Researcher: The target is large ribosomal subunit protein uL24 from Acinetobacter baumannii: MAKIKKGDQVIVIAGKEKGKQGTVLSVSEDRVKVEGLNLVKKHQKPNRVTGAEGGIVTQEASLHISNVAILNATTQKADRVGYQVIDGVKTRVYKSTGESVAVAK

The starting antibody Fv is: VH: QVQLVQSGAEVKKPGASVKVSCKASGYTFISSALHWVRQAPGQGLEWMGYISPLIGKTKYAQNFQDRVTMTRDTSISTAYMELSRLRSDDTAVYYCARMRFLPGRPPDNYWGQGTTVTVSS VL: DIVMSQSPSSLSASVGDRVTITCKSSQSLQSSGNNKNYLAWYQQKPGKSPKLLIYWASTRASGVPDRFSGSGSGTDFTLTISSLQPEDFATYYCQQFGDRWTFGQGTKLEIK

A model of the two together, with the target as the first chain:
């Protein structure tokens, strides 16, 4: 069970983007993309099938997952993800408070 | 639907203690912190602290640190706030509340009905 | 602790008036990490629990009429009611939120 998932609110705890926060867009092995963070420019080729015109686009490059932490919805601070079985389901919890990790509605 | 139902009104003498209960239903009690907020007659809202029920983690407002104790009984989905060494200026309505703020989503926003505590000699 | 100061303490206004209530914090409520202001506004009527109106300084809570708006940043915040209605007679509180909460002392709005 992955500790950080798509849709989580995270804060960067190390590296260039330290202190910035955002929503996880994707998780791939040991890396994450976070909305609005680690922006790079990429040359995108035209695609005749979809009608895409191509050009230079700005998009999120990945960050190593060890450089992000979950944002605790109660304390508003960086926290770690733990696990608890709640109603028969293994559930992610904030380690410092024991609350369930807030999920998007 | 989420409900927070509090215990009934209490009348106490100075020096006594009071223990107010807050029974939760409509959500998984142990998954979310509960805050306590009081309001003296004609006065504003005053935060007292919170408890996170799974591990019993608490944080108290500084001016209540030495008199307040927040506990819970997870088997009956109930949180408690105990205030000791009562004074007449502890006369207030005491609320429990579930509220979490996270960017990008609406907050939870649920309050108990309030419990009136009167401290008089 | 962060101190929250509201102004005015009370005011009287007529139905249809535009009213403003201000709130100042003793330190900035704006996070450098997300640029959001950790400020909420509540409405409370006598004998009732508080009702959340505004969070993140300017976002209306669900079911709150459009006449309520919040603005400001850093240490200075404003709640505005653009056209006062009879049901808006209440006391209004600002609140900073984080690991600890602090409320303003309240503003009582009386309708003439």
């Amino acid at each position: 069970m992955a500790k950080i998932k798509k849709g989580d609110q995270v804060i960067v705890i190390a590296g260039k983007e330290k202190g910035k926060q955002g929503t996880v867009l994707s998780v791939s092995e040991d890396r994450v993309k976070v909305e609005g963070l680690n922006l790079v420019k990429k040359h995108q080729k035209p695609n005749r099938v979809t009608g895409a015109e191509g050009g230079i686009v700005t998009q999120e490059a990945s960050l190593h997952i060890s450089n992000v932490a979950i944002l605790n919805a109660t304390t508003q601070k960086a926290d770690r993800v733990g696990y608890q079985v709640i109603d028969g389901v293994k559930t992610r919890v904030y380690k410092s408070t024991g609350e369930s990790v807030a999920v998007a509605k | 639907q989420v409900q927070l139902v509090q215990s009934g009104a209490e009348v106490k003498k100075p020096g006594a203690s009071v223990k107010v209960s807050c029974k939760a239903s409509g959500y998984t009690f142990i998954s979310s912190a509960l805050h306590w907020v009081r309001q003296a007659p004609g006065q504003g809202l005053e935060w007292m602290g919170y408890i996170s029920p799974l591990i019993g983690k608490t944080k108290y407002a500084q001016n209540f640190q030495d008199r307040v104790t927040m506990t819970r009984d997870t088997s009956i989905s109930t949180a408690y706030m105990e205030l000791s060494r009562l004074r007449s200026d502890d006369t207030a309505v005491y609320y429990c509340a579930r509220m979490r703020f996270l960017p990008g989503r609406p907050p939870d926003n649920y309050w108990g009905q309030g419990t009136t505590v009167t401290v008089s000699s | 602790d962060i101190v929250m100061s509201q102004s005015p303490s009370s005011l009287s206004a007529s139905v249809g008036d535009r009213v403003t209530i201000t709130c100042k914090s003793s330190q900035s409520l704006q996070s450098s990490g997300n640029n959001k202001n950790y400020l909420a506004w509540y409405q409370q009527k006598p004998g009732k629990s508080p009702k959340l109106l505004i969070y993140w300084a300017s976002t209306r809570a669900s079911g709150v009429p459009d006449r309520f708006s919040g603005s400001g940043s850093g240490t200075d915040f404003t709640l505005t009611i653009s056209s006062l209605q009879p049901e808006d007679f209440a006391t209004y509180y600002c609140q900073q939120f984080g690991d600890r909460w602090t409320f303003g002392q309240g503003t009582k709005l009386e309708i003439k």

Modeller: The structures and the effect of each change are inferred from computation, not measured.

Researcher: Take H: and L: as the heavy and light chains, each numbered sequentially, and unprefixed residues as the target's. What does H:Arg105Glu do?

Modeller: The arginine hydrogen-bonds to the backbone of Val103. The mutant is predicted to bind more tightly and becomes the baseline. Glutamate rests against Val103, while H:Ser52 gains a hydrogen bond to Glu99 and H:Arg100 gains bonds to Tyr94 and the Val101 backbone. The benefit may therefore be indirect.

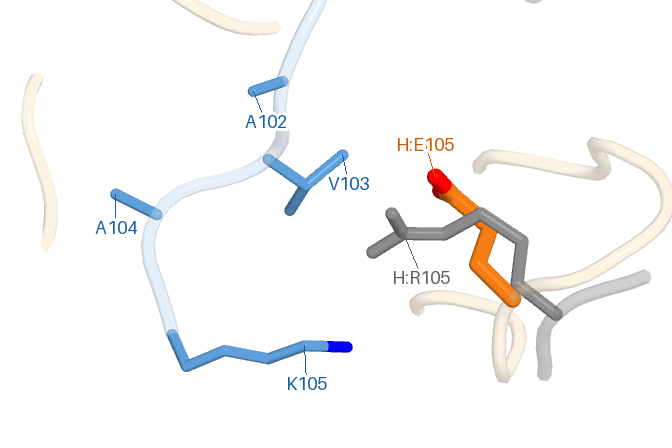
H:Arg105Glu beside Val103 and Lys105, with the old side chain gray, the new one orange and target residues blue. Only one of the repeated predictions is pictured each time, with dashes for its possible hydrogen bonds; some don't hold up in repeat predictions, and the text doesn't count them.

Researcher: What about H:Ser32His, H:Ser52His and H:Leu102Trp together?

Modeller: H:Ser32 grazes Glu99, H:Ser52 touches Thr97 and bonds to Glu99, and H:Leu102 lies against Gln9, Leu71 and Ala73. The combination is predicted to destabilize the complex severely, and no reliable pose emerges. All three side chains grow, so crowding is plausible, but none can be singled out.

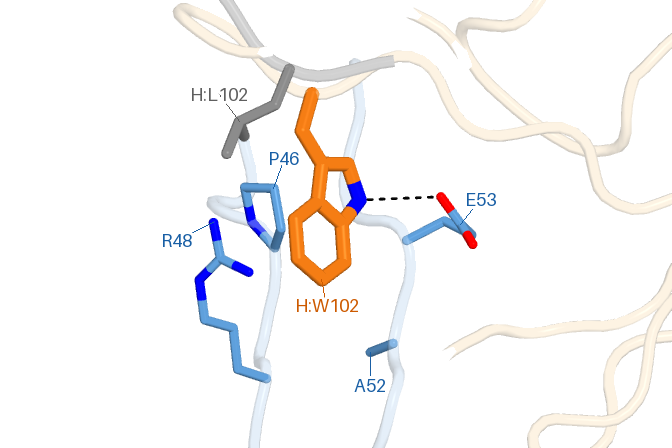
H:Leu102Trp near Pro46, Arg48, Ala52 and Glu53, with the old binder overlaid on the new pose.

Researcher: And L:Tyr38Arg?

Modeller: The tyrosine leans on Gln76. Predicted binding is about the same, so the baseline stays. Arginine keeps that contact, perhaps because its long side chain can stand in for the ring. Elsewhere, H:Glu105 gains a salt bridge to Lys105, but H:Thr28 lets go of Ile86 and Asp87.

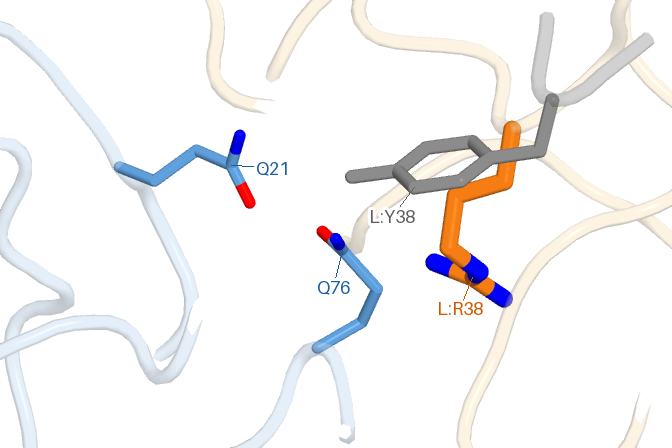
L:Tyr38Arg with Gln21 and Gln76.

Researcher: How does H:Ile55Leu fare?

Modeller: The isoleucine sits against Thr97. The swap leaves predicted stability essentially unchanged and is not kept. Leucine covers Thr97 and Gly98, suggesting that either hydrophobic shape serves here.

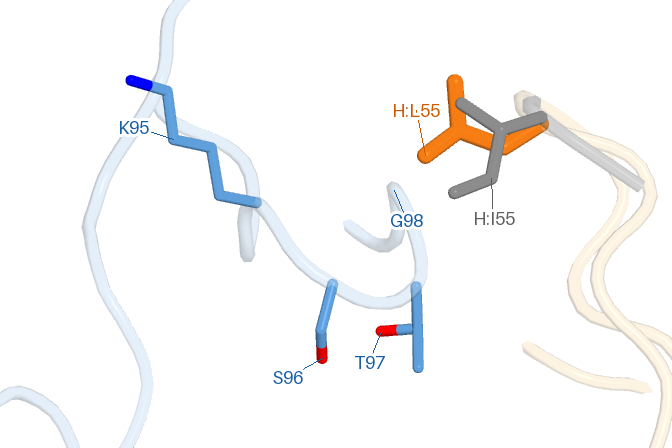
H:Ile55Leu beside Thr97 and Gly98.

Researcher: What happens with H:Ile30Thr, H:Ser52Leu and H:Pro103Ala?

Modeller: H:Ile30 contacts Ile86, H:Ser52 meets Thr97 and Glu99, and H:Pro103 lies against Gln9, bonding to it through the backbone. This mutant is predicted to bind far more weakly, and its placement is uncertain. Leucine may be too bulky, or losing proline may loosen the third heavy-chain loop, but the effects cannot be separated.

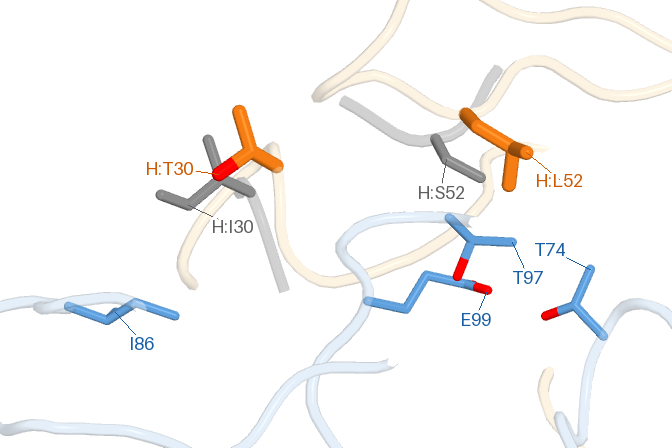
H:Ser52Leu and H:Ile30Thr with Thr74, Ile86, Thr97 and Glu99.

Researcher: And H:Phe101Leu with L:Ser31His and L:Asn34Ser?

Modeller: The H:Phe101 backbone bonds to Gln76. L:Ser31 skims Gln21, which L:Asn34 both touches and hydrogen-bonds. Much weaker binding is predicted, with no dependable structure to inspect. The shorter serine might fail to reach Gln21, though either other change could be responsible.

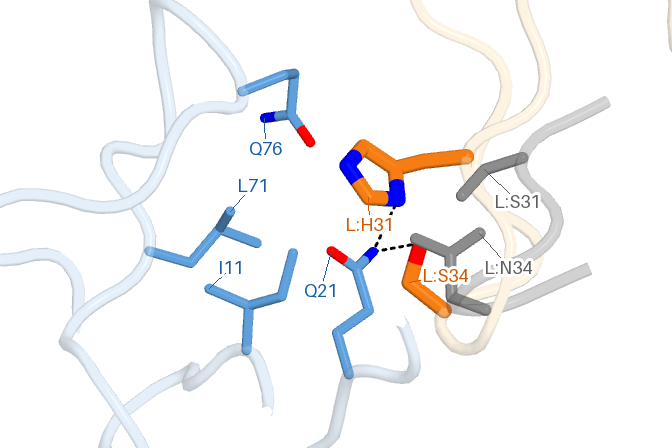
L:Ser31His and L:Asn34Ser with Ile11, Gln21, Leu71 and Gln76.

Researcher: What does H:Ser52Gly do alone?

Modeller: It removes the side chain that touches Thr97 and bonds to Glu99. That is predicted to destabilize the complex, so serine stays. Glycine hardly reaches Thr97, and H:Ile55 loses its contact there too. A small side chain probably helps seat this loop, whereas glycine leaves a gap and adds flexibility.

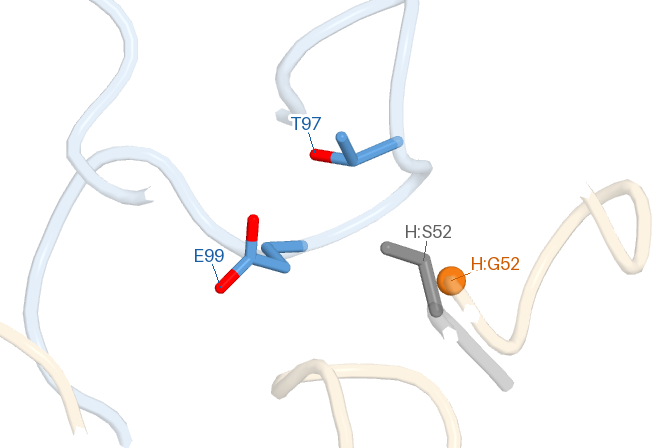
H:Ser52Gly with Thr97 and Glu99.

Researcher: How about H:Thr28Ile, H:Arg98Met and L:Asp99Asn?

Modeller: H:Thr28 touches Ile86 and bonds to Asp87, H:Arg98 brushes Val103 and Ala104, and L:Asp99 forms a salt bridge with Lys77. Together the changes are predicted to destabilize the complex greatly. The pose is unresolved, so the loss of a hydroxyl and two charges is only a possible explanation.

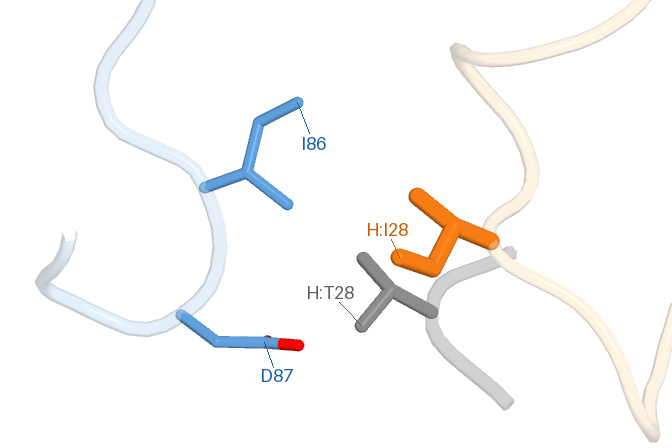
H:Thr28Ile beside Ile86 and Asp87.

Researcher: What about H:Ile30Thr by itself?

Modeller: The isoleucine rests on Ile86. With threonine, the antibody is predicted to bind more tightly, making this the new baseline. Threonine only lightly touches Ile86, Gly98, Glu99 and Ser100, and H:Thr28 loses its bond to Asp87, so the contacts don't explain the gain. The result does suggest that this change was not the problem in its earlier combination.

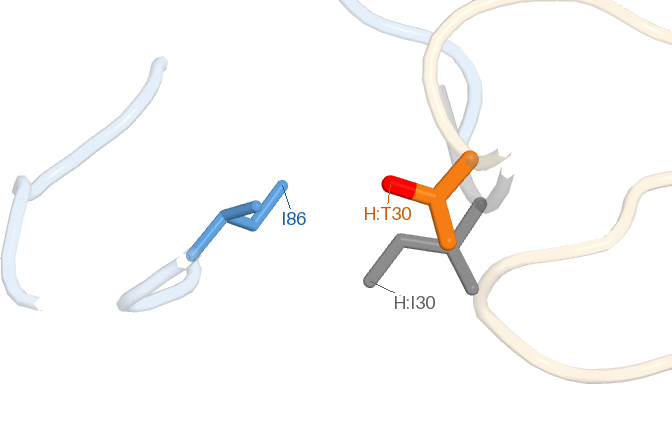
H:Ile30Thr beside Ile86.

Researcher: And the reversion H:Glu105Arg, on this baseline?

Modeller: Here the glutamate makes only glancing contact with Lys105. The mutant is predicted to bind much more weakly, so the baseline holds. Arginine lies against Ala102 and Val103 and regains its bond to the Val103 backbone, but the bonds from H:Ser52 to Glu99 and from H:Arg100 to Tyr94 disappear. In this setting, those may matter more than its local contacts.

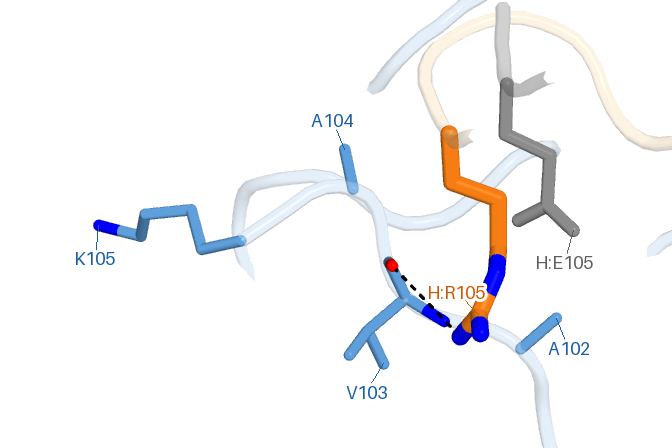
H:Glu105Arg with Ala102, Val103, Ala104 and Lys105.

Researcher: What if H:Glu105Arg comes with H:Ser52Ala and L:Lys36Tyr?

Modeller: H:Glu105 grazes Lys105, H:Ser52 engages Thr97 and Glu99, and L:Lys36 has no consistent partner. This set is predicted to stabilize the complex, and all three changes enter the baseline. Alanine retains the Thr97 contact, arginine bonds to the Val103 backbone, and tyrosine settles against Gln21 and Gly22. Glu99 loses its serine partner but gains a salt bridge with H:Arg100.

Since the reversion alone is unfavorable, one or both companions probably make the difference. Tyrosine adds contact surface, and alanine has no hydroxyl needing a partner, but neither is tested separately.

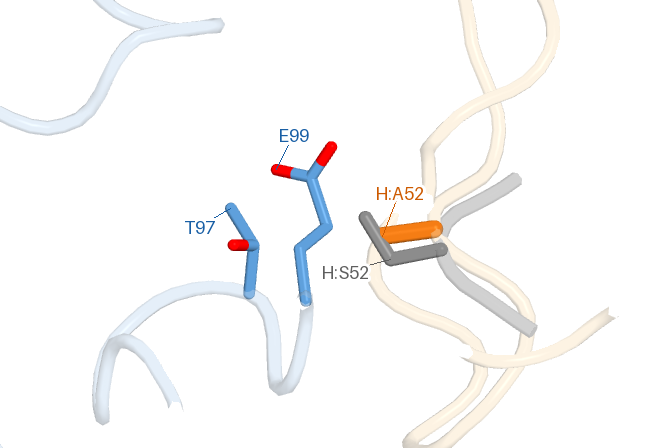
H:Ser52Ala with Thr97 and Glu99.

Researcher: What comes of H:Arg100Glu, H:Phe101Tyr and L:Asn34Ser?

Modeller: H:Arg100 touches Ala73, pairs with Glu99 and bonds to the Ser100 backbone. The H:Phe101 backbone bonds to Ala73 and Gln76, while L:Asn34 contacts Lys20 and bonds to the Gln21 backbone. The prediction is far weaker binding. Glutamate puts a negative charge beside Glu99, tyrosine keeps only the Gln76 bond, and serine scarcely reaches the target. Repulsion is a likely contributor, although L:Asn34Ser also appears in an earlier unfavorable mutant.

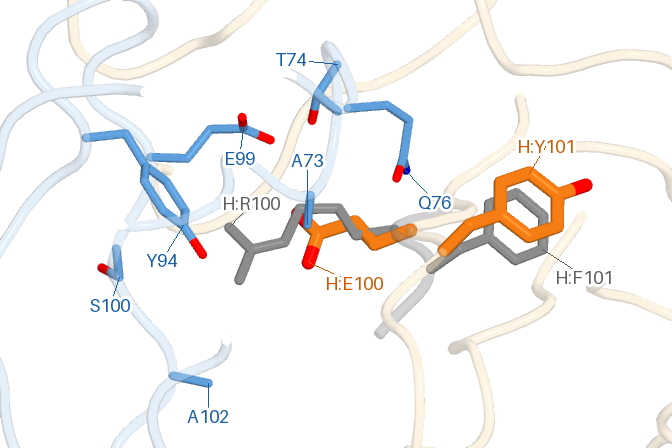
H:Arg100Glu and H:Phe101Tyr with Ala73, Gln76, Glu99 and Ser100.

Researcher: How does H:Ser31Leu do?

Modeller: The serine bonds to Ser100 through its own backbone. Predicted binding is little changed, and serine is retained. Leucine preserves that bonding and adds contact with Ile86, Thr91, Ser100 and Ala104, but H:Arg100 loses its salt bridge. The gains and losses may cancel.

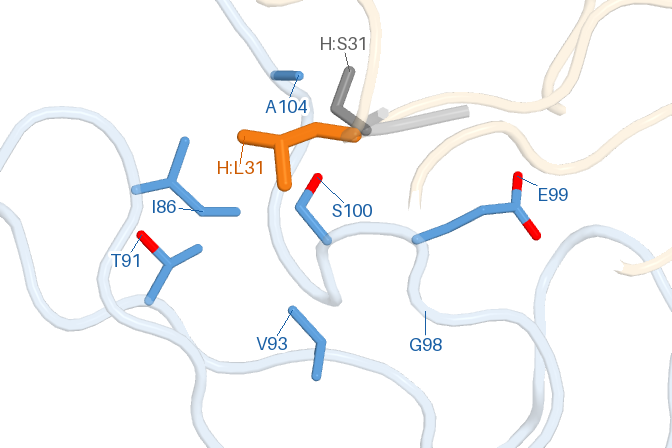
H:Ser31Leu with Ile86, Thr91, Ser100 and Ala104.

Researcher: And H:Leu102Ala?

Modeller: The leucine now lies along Ala102, Val103 and Ala104. Shortening it is predicted to destabilize the complex, so the change is dropped. Alanine just brushes Ala73 and Ala102, and neighboring H:Phe101 loses its backbone bonds. Leucine probably both covers a nonpolar patch and steadies the loop.

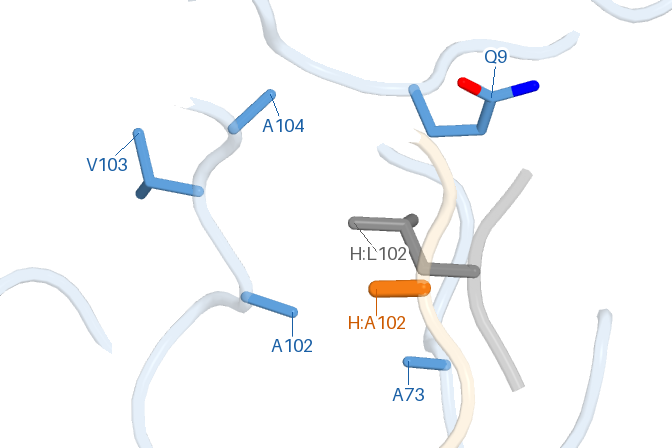
H:Leu102Ala with Ala73, Ala102, Val103 and Ala104.

Researcher: Which design is best overall?

Modeller: The one carrying H:Ile30Thr, H:Ser52Ala and L:Lys36Tyr, with the original H:Arg105 restored. It is predicted to bind far more tightly than the starting antibody, and its modelled interface is confident.

Its sequence is: VH: QVQLVQSGAEVKKPGASVKVSCKASGYTFTSSALHWVRQAPGQGLEWMGYIAPLIGKTKYAQNFQDRVTMTRDTSISTAYMELSRLRSDDTAVYYCARMRFLPGRPPDNYWGQGTTVTVSS VL: DIVMSQSPSSLSASVGDRVTITCKSSQSLQSSGNNYNYLAWYQQKPGKSPKLLIYWASTRASGVPDRFSGSGSGTDFTLTISSLQPEDFATYYCQQFGDRWTFGQGTKLEIK

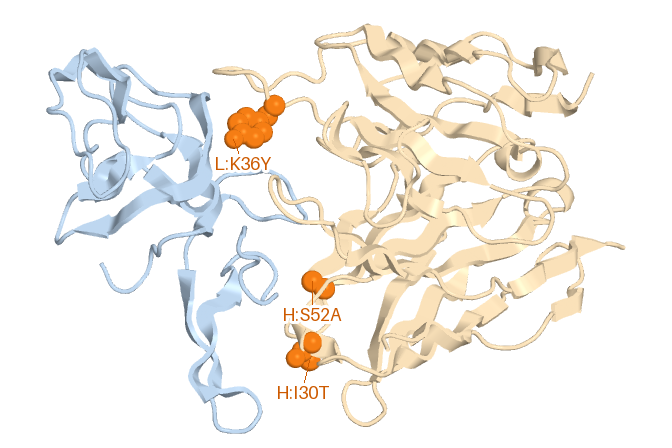
The final complex, with the target pale blue, the binder pale orange and side chains that differ from the start as orange spheres.

Researcher: What does this target want from a binder?

Modeller: Along the target loop from Thr97 to Ala104, the predictions favor a small side chain, alanine or serine, at H:52, isoleucine or leucine at H:55, and leucine's hydrophobic bulk at H:102. Arginine at H:100 appears to suit Glu99. Threonine is preferred to isoleucine at H:30, while H:31 bonds through its backbone and accepts serine or leucine. Around Gln21, the favored design offers a hydrogen-bonding asparagine at L:34 and an aromatic ring at L:36, though the evidence for these and for H:100 comes from combined changes.

The predictions argue against glycine at H:52 and alanine at H:102 and, less certainly, against bulk at H:52 or a negative charge facing Glu99. At H:105, glutamate is favored as a single change, yet arginine works alongside H:Ala52 and L:Tyr36, so that position is best judged with the rest of the interface.